The target is a bacterial protein containing a DUF2171 domain, and the sequence used here may be just one domain of it. The site in question is built mostly from loops, with a few residues from strands, and the binder is a nanobody.

Target sequence: MATKNFHTVSDEHGGVNVGTKFKMIKDHKEVQGILSEGVEVILDSIVHFPTRYCLKDDIGRIWTVPIHSVIPIPE

Starting nanobody: EVQLVESGGGVVQPGGSLRLSCVASRITVSNVNMAWYRQTPGNQRDWLATIEIDGNKDYADSVKGRFTVSRDNAKNTVYLQMNSLRPEDTALYYCRDLYRDYWGQGTLVTVSS

Predicted starting complex, target first:
């Protein structure tokens, strides 16, 4: 029971982990403002149903972004 | 490295159906989130559908109810079933590995009136 109930929040999914760097490939709007295309962000957590990345910008704001709106930055 | 090869495109009349295939190598499609996109000349690639590692699916509003993404893990292949096709669905269709940001070379779908 408990193992099936905990797919909704994770720190790893689809080969990415917390701390992975991403670049926005389109503008993303929330009530707090706009996270613009080209901005670099860091994966803070992953939420599900549907899967979205919670991304932290350089001033510490958290954005909840569809997984298709970002690309990973190669190391 | 990873290779993604799309196929199944062609010419179809409005209202028709096609099934696109994306055969992957050097990755296991059930271990990554995969997506379908399409592109018309002079425009950016538009996201259409995602199939996640746990089997959850998501669709753009423009294709909900008409397109279905699926996969066959034994064949390492992702599919896009396209029904009720319209002339505006004419495009080059790509699959994408969302983890490593790999793309296929595309398969052309033409819906002609």
């Amino acid at each position: 029971m408990a193992t099936k109930n905990f797919h909704t929040v994770s720190d790893e999914h689809g080969g990415v982990n917390v701390g992975t760097k991403f670049k926005m490939i389109k503008d993303h709007k929330e009530v707090q403002g706009i996270l613009s295309e080209g901005v670099e962000v860091i994966l803070d957590s992953i939420v599900h149903f549907p899967t979205r990345y919670c991304l932290k910008d350089d001033i510490g704001r958290i954005w909840t972004v569809p997984i298709h709106s970002v690309i990973p930055i190669p190391e | 490295e990873v290779q993604l090869v799309e196929s199944g495109g062609g010419v179809v009349q409005p209202g028709g159906s096609l099934r696109l295939s994306c055969v992957a190598s050097r990755i296991t499609v059930s271990n990554v989130n995969m997506a379908w996109y399409r592109q018309t000349p002079g425009n950016q690639r538009d996201w259409l559908a995602t199939i996640e590692i746990d089997g959850n699916k998501d669709y753009a509003d423009s294709v909900k109810g008409r397109f279905t993404v699926s996969r066959d893990n034994a064949k390492n292949t992702v599919y896009l079933q396209m029904n009720s096709l319209r002339p505006e669905d004419t495009a080059l269709y790509y699959c994408r590995d969302l983890y490593r940001d790999y793309w296929g070379q595309g398969t052309l779908v033409t819906v002609s009136s």

Residues are numbered sequentially along each chain, not by an antibody scheme. On the target, the loops contribute H13 to V16, I25, E37, P50, T51, I67 and H68, and the strands contribute R52, Y53 and V70 to P72. Nothing here is measured, and every structure and outcome is a prediction. The starting design, which cannot be placed reliably on the target, is the first running best.

We begin with I to Y at position 53 in CDR2 and D to I at position 101 in CDR3. Predicted binding after these substitutions is about the same. The nanobody still has no trustworthy placement, so there are no contacts to interpret, and the starting design stays.

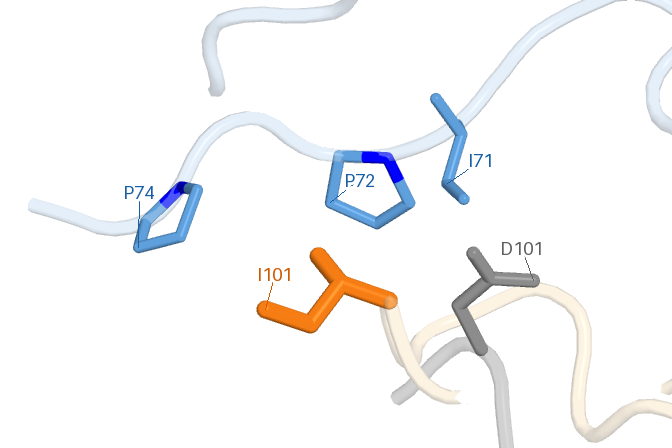
D to I at position 101, with the old side chain in gray, the new one in orange and target I71, P72 and P74 in blue. Here and below, any dashes link polar atoms that lie close in one sampled model; the text follows the consensus of the predictions, so the two can differ.

Next come E to L at position 52 in CDR2 and R to S at position 96 in CDR3. According to the prediction, this variant binds worse than the running best. Both substitutions remove a charge, but with the binding mode unresolved, neither can be singled out.

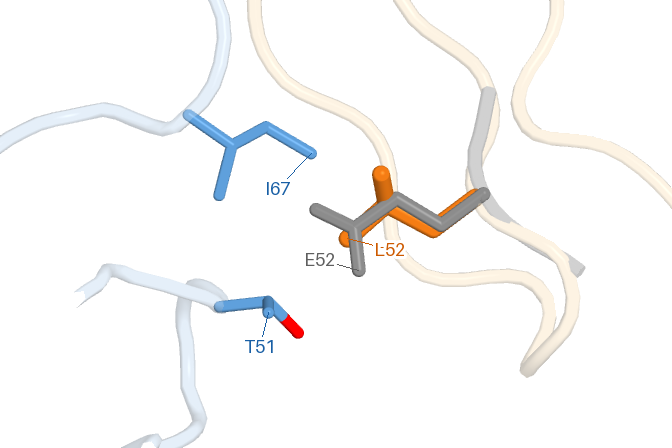
E to L at position 52 near target T51 and I67, with the old binder laid onto the new pose.

With N to K at position 33 in CDR1, the variant is expected to bind more weakly than the running best. A short amide becomes a long, positive side chain, though the uncertain placement leaves no structural explanation for the loss.

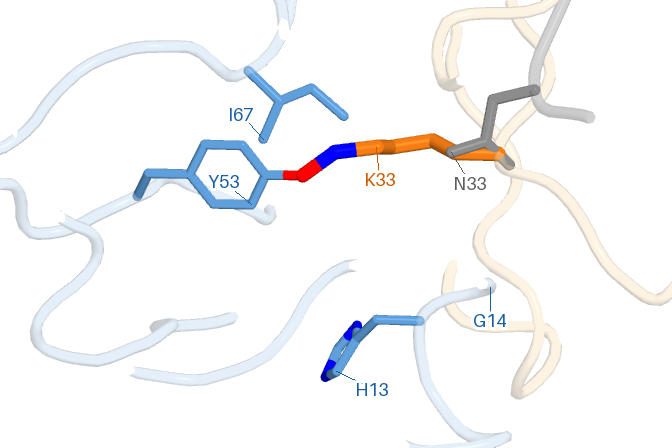
N to K at position 33, with target H13, G14, Y53 and I67.

The binder is then altered by N to Q at position 33 and L to F at position 98 in CDR3. Its modelled grip is loosened. Both side chains grow, and again no dependable complex emerges to tell us which matters. The starting design remains the running best.

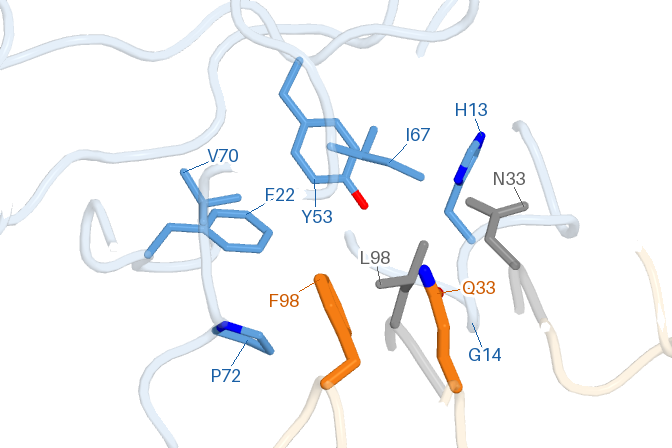
N to Q at position 33 and L to F at position 98, with target H13, G14, F22, Y53, I67, V70 and P72.

After D to E at position 58 in CDR2 and Y to L at position 99 in CDR3, predicted binding is far stronger, and the nanobody settles into a well-defined position. Its E58 forms a salt bridge with target R52, while its L99 lies against target G15 and V16. The extra methylene of glutamate may let the acid reach the arginine, and leucine may fit the glycine-rich loop more closely than a tyrosine ring. Since the substitutions arrive together, they share the credit, and both are carried forward.

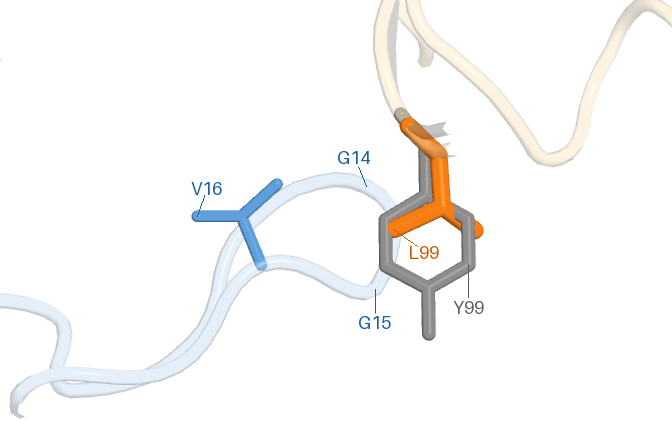
Y to L at position 99, with target G14, G15 and V16.

The next variant has T to D at position 50 in CDR2, and the prediction has it binding better than the running best. The threonine only grazes target I67 and H68. Aspartate rests against H68, and binder L98 now meets that histidine too. A short carboxylate is a natural partner for an imidazole, which plausibly explains the gain. D50 is kept.

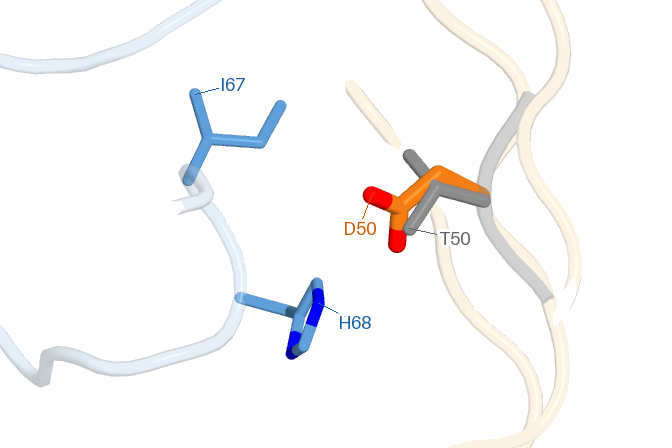
T to D at position 50, with target I67 and H68.

Now take E to R at position 52 with L to I at position 99. Against the running best, the variant is predicted to bind far more weakly. Binder E52 had hydrogen-bonded to target H13 and T51 and lain against T51 and I67, while binder L99 covered G15 and V16. Now the complex loses its defined arrangement altogether. Either the long, oppositely charged arginine or the shifted branch point of isoleucine could be responsible.

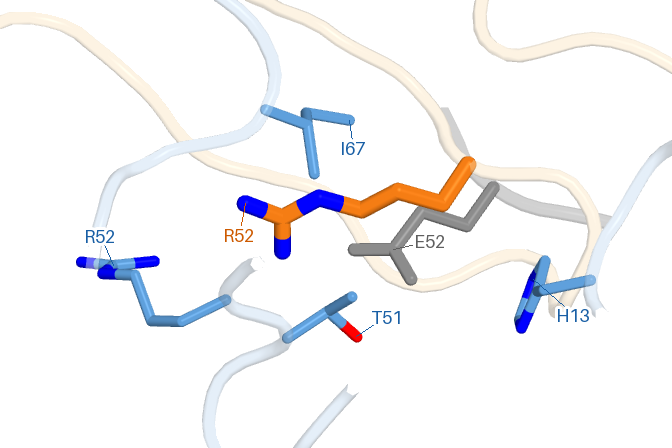
E to R at position 52, with target H13, T51, R52 and I67.

Changing E to S at position 52 loosens the computed grip greatly. Serine keeps a hydrogen bond to target T51 but gives up H13 and I67, and the nanobody shifts. Binder Y37 and R96 lose their hydrogen bonds to the backbone of target H68, and binder I53 leaves G14. New contacts, from binder N33 to target Y53, binder D50 to I67 and binder D54 to H48, apparently do not compensate.

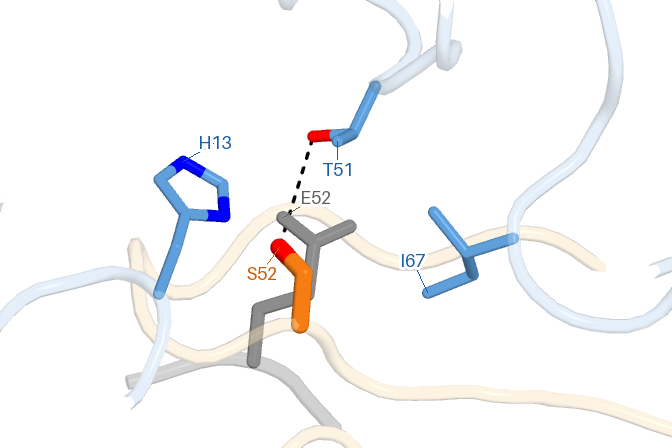
E to S at position 52, with target H13, T51 and I67.

Predicted binding after E to G at position 52 is about the same as the running best. Glycine merely brushes target I67, and binder Y37 and R96 lose their hydrogen bonds to the target backbone, while binder N33, D50 and D54 gain the same contacts as with serine. The contacts do not explain why glycine is tolerated when serine is not, but the glutamate is evidently not indispensable. With no improvement on offer, E52 stays.

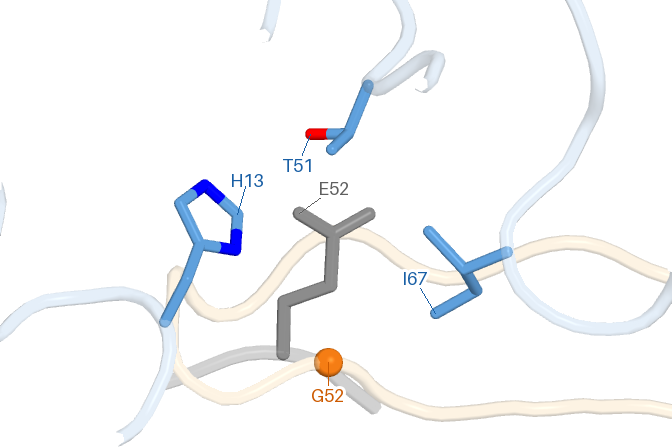
E to G at position 52, with target H13, T51 and I67.

According to the prediction, R to T at position 96 binds far worse than the running best. The arginine donates hydrogen bonds to the backbone of target H68 and V70, and with threonine the nanobody can no longer be placed reliably. Threonine lacks both the reach and the guanidinium group. Still, the glycine variant managed without those bonds, so the arginine may also contribute through its bulk or charge.

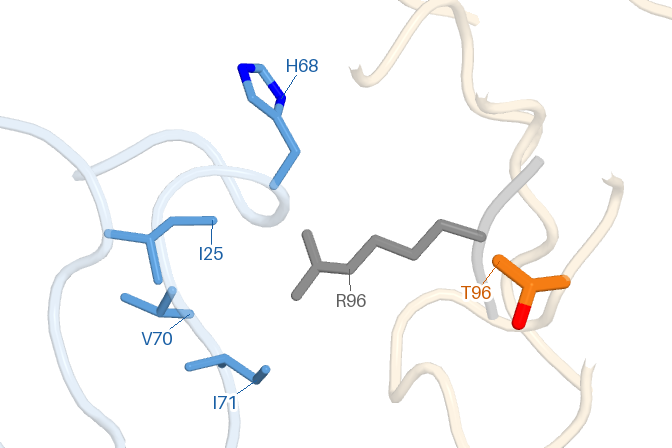
R to T at position 96, with target I25, H68, V70 and I71.

With D to N at position 54 in CDR2 and L to Q at position 99, the variant is expected to bind far more weakly. Binder position 54 only skims target H13 in either form. At position 99, leucine's contact with target G15 and V16 gives way to glutamine's with G14 and V16. A polar amide against valine may be costly, but the lost charge at position 54 could matter as well.

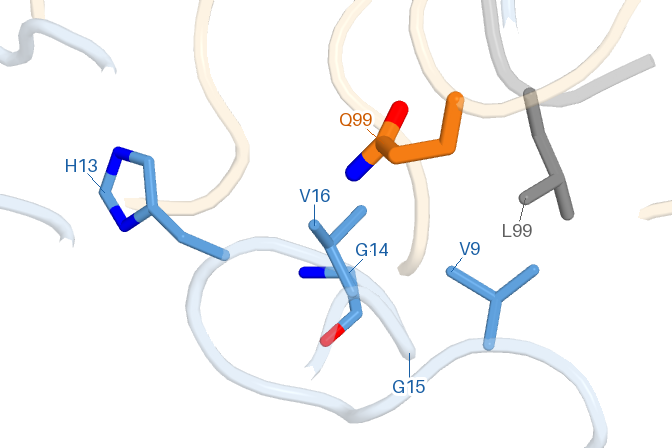
L to Q at position 99, with target V9, H13, G14, G15 and V16.

The binder is next altered by N to L at position 31 in CDR1 and E to Y at position 58. Its predicted grip is much loosened. Binder position 31 stays at the fringe of the target's glycine loop. The tyrosine leans on target P50 in place of the salt bridge to R52, and binder E52 and L98 lose their packing on I67 and H68, respectively. The missing salt bridge is the likelier cause, although this pair cannot establish that.

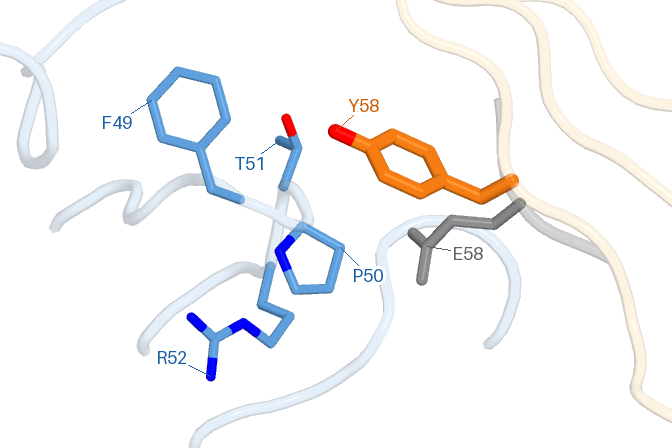
E to Y at position 58, with target F49, P50, T51 and R52.

After I to V at position 53, modelled binding is stronger. The isoleucine touches target H13 and G14, whereas valine, one carbon smaller, touches only G14. Contacts alone do not account for the gain, though the smaller side chain may sit more comfortably against the loop. This variant becomes the running best.

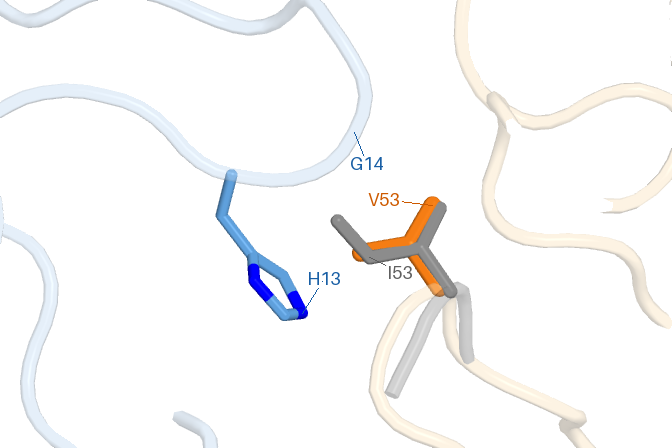
I to V at position 53, with target H13 and G14.

The variant with N to L at position 33 is predicted to bind far worse than the running best. Asparagine lies against target I67, but leucine goes to T51 and the nanobody moves. Binder E52 loses H13 and I67, and V53 loses G14. In exchange, binder E52 bonds to the backbone of T51, L99 meets I67 and R100 meets G14. Every replacement tried at position 33 is bulkier than asparagine, and none of those variants helps, which suggests that room is limited.

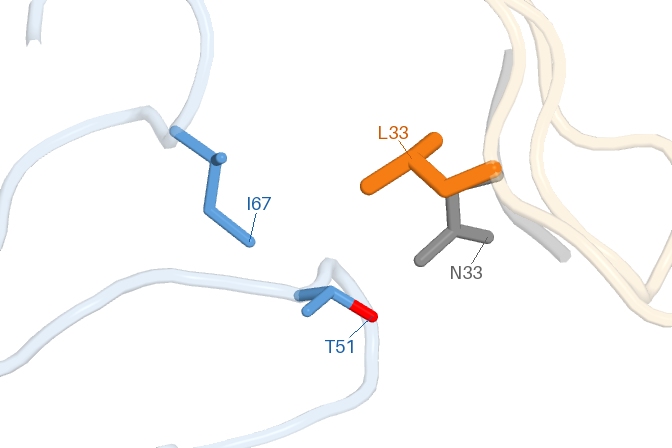
N to L at position 33 near target T51 and I67, with the old binder laid onto the new pose.

For D to K at position 50, the prediction is far weaker binding. In the running best, the aspartate hydrogen-bonds to target H68, and with lysine no reliable complex remains. A long, positive side chain probably fits poorly where a short acid meets the histidine.

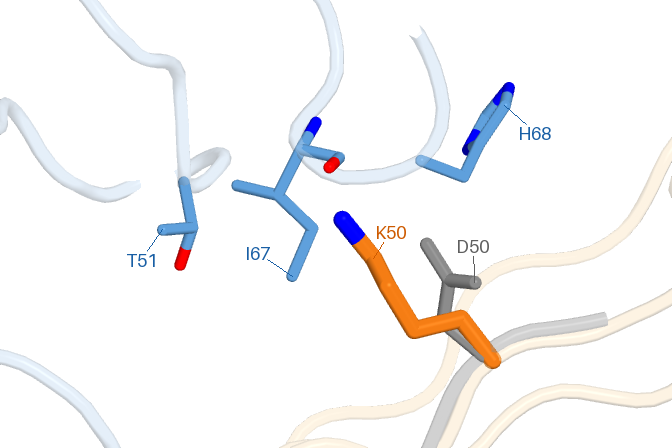
D to K at position 50 near target T51, I67 and H68, with the variant laid onto the earlier design's pose.

The binder is again altered by E to S at position 52, now with V53 beside it. Its computed grip is loosened, though less severely than before. Serine makes only glancing contact with target H13, T51 and I67, and binder Y37 and R96 lose their hydrogen bonds to the target backbone. Binder N33 gains a hydrogen bond to target Y53, while binder D50 meets I67 and V53 meets H13. Much of this also happens with glycine, so serine's penalty remains unexplained.

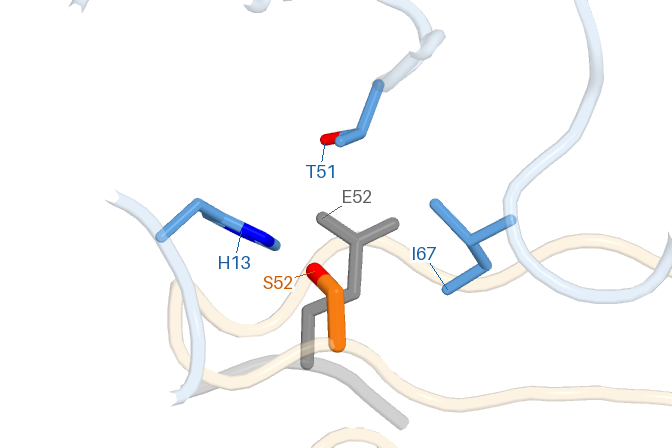
E to S at position 52, with target H13, T51 and I67.

Predicted binding after D to E at position 50 and E to L at position 52 is far weaker. Binder E50 retains the hydrogen bond to target H68 and adds contact with I67, and binder V53 picks up H13. The leucine lies against target H13 and T51 but cannot hydrogen-bond to them through its side chain. It may be a poor match for these polar neighbors, or the longer acid may crowd the interface.

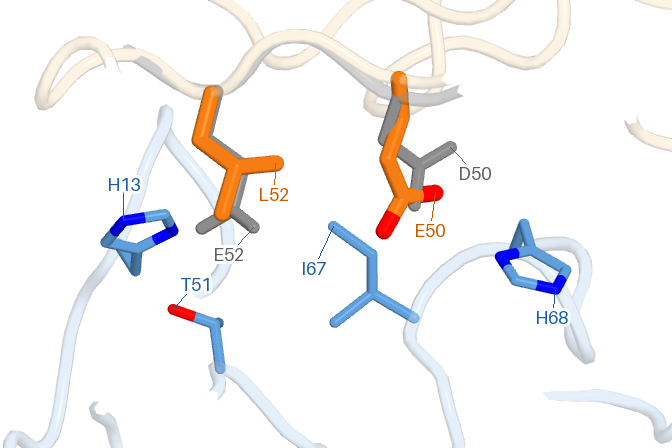
D to E at position 50 and E to L at position 52, with target H13, T51, I67 and H68.

According to the prediction, D to M at position 54 with D to Q at position 101 binds far worse than the running best. Binder position 54 goes from grazing target H13 to lying against E12, and Q101 keeps the contact with target I71 while adding P74. Binder R96 and L99 gain packing on I71 and G14, respectively. However, binder E52 loses its hydrogen bond to H13, R96 loses its bond to the H68 backbone, and V53 leaves G14. The added packing apparently fails to offset these losses or the removal of the acids.

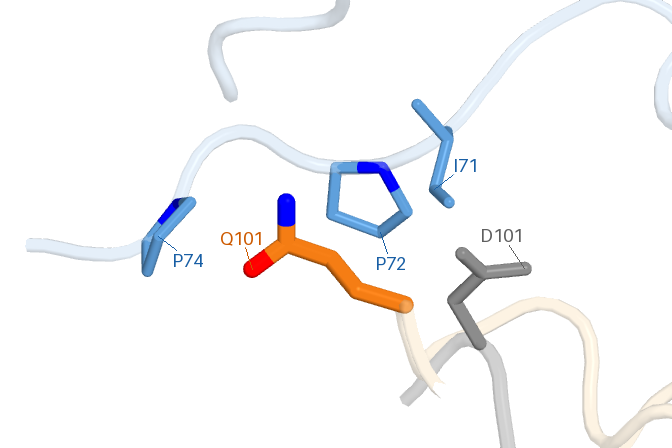
D to Q at position 101, with target I71, P72 and P74.

The best design overall carries T to D at position 50, I to V at position 53, D to E at position 58 and Y to L at position 99. It is predicted to bind far better than the start, with a confidently modelled interface.

Final sequence: EVQLVESGGGVVQPGGSLRLSCVASRITVSNVNMAWYRQTPGNQRDWLADIEVDGNKEYADSVKGRFTVSRDNAKNTVYLQMNSLRPEDTALYYCRDLLRDYWGQGTLVTVSS

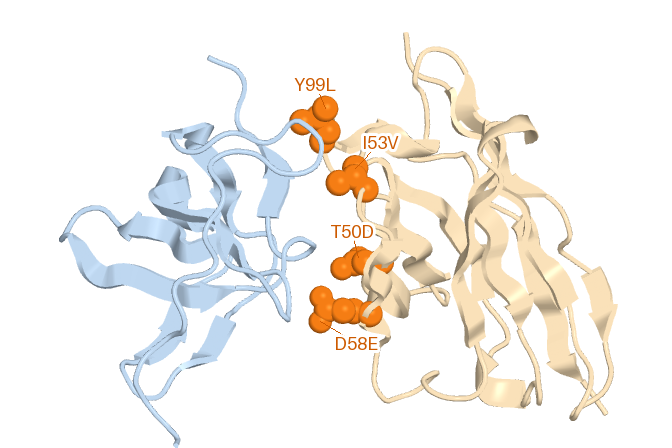
The whole final complex, with the target in pale blue, the binder in pale orange and the side chains that differ from the start as orange spheres.

The predictions favor a binder that surrounds target H68. A short acid at binder position 50 and the framework W47 hydrogen-bond to the histidine, L98 lies against it and I67, and framework Y37 and R96 engage its backbone, with R96 also reaching that of V70. They favor glutamate at binder position 58 facing target R52, and modest aliphatic side chains against the loop from G14 to V16, namely valine at 53 and leucine at 99. Binder N33 and D101 complete the surface against target I67 and I71. At binder position 52, glutamate serves target H13 and T51, although glycine does about as well.

The predictions argue against lysine at binder position 50, serine at 52, threonine at 96 and larger residues at 33. More tentatively, because these substitutions come in pairs, they disfavor arginine or leucine at 52, isoleucine or glutamine at 99, and giving up the acids at 54, 58 or 101. Extra contacts are a poor guide on this target, since several variants gain them and are still predicted to bind worse.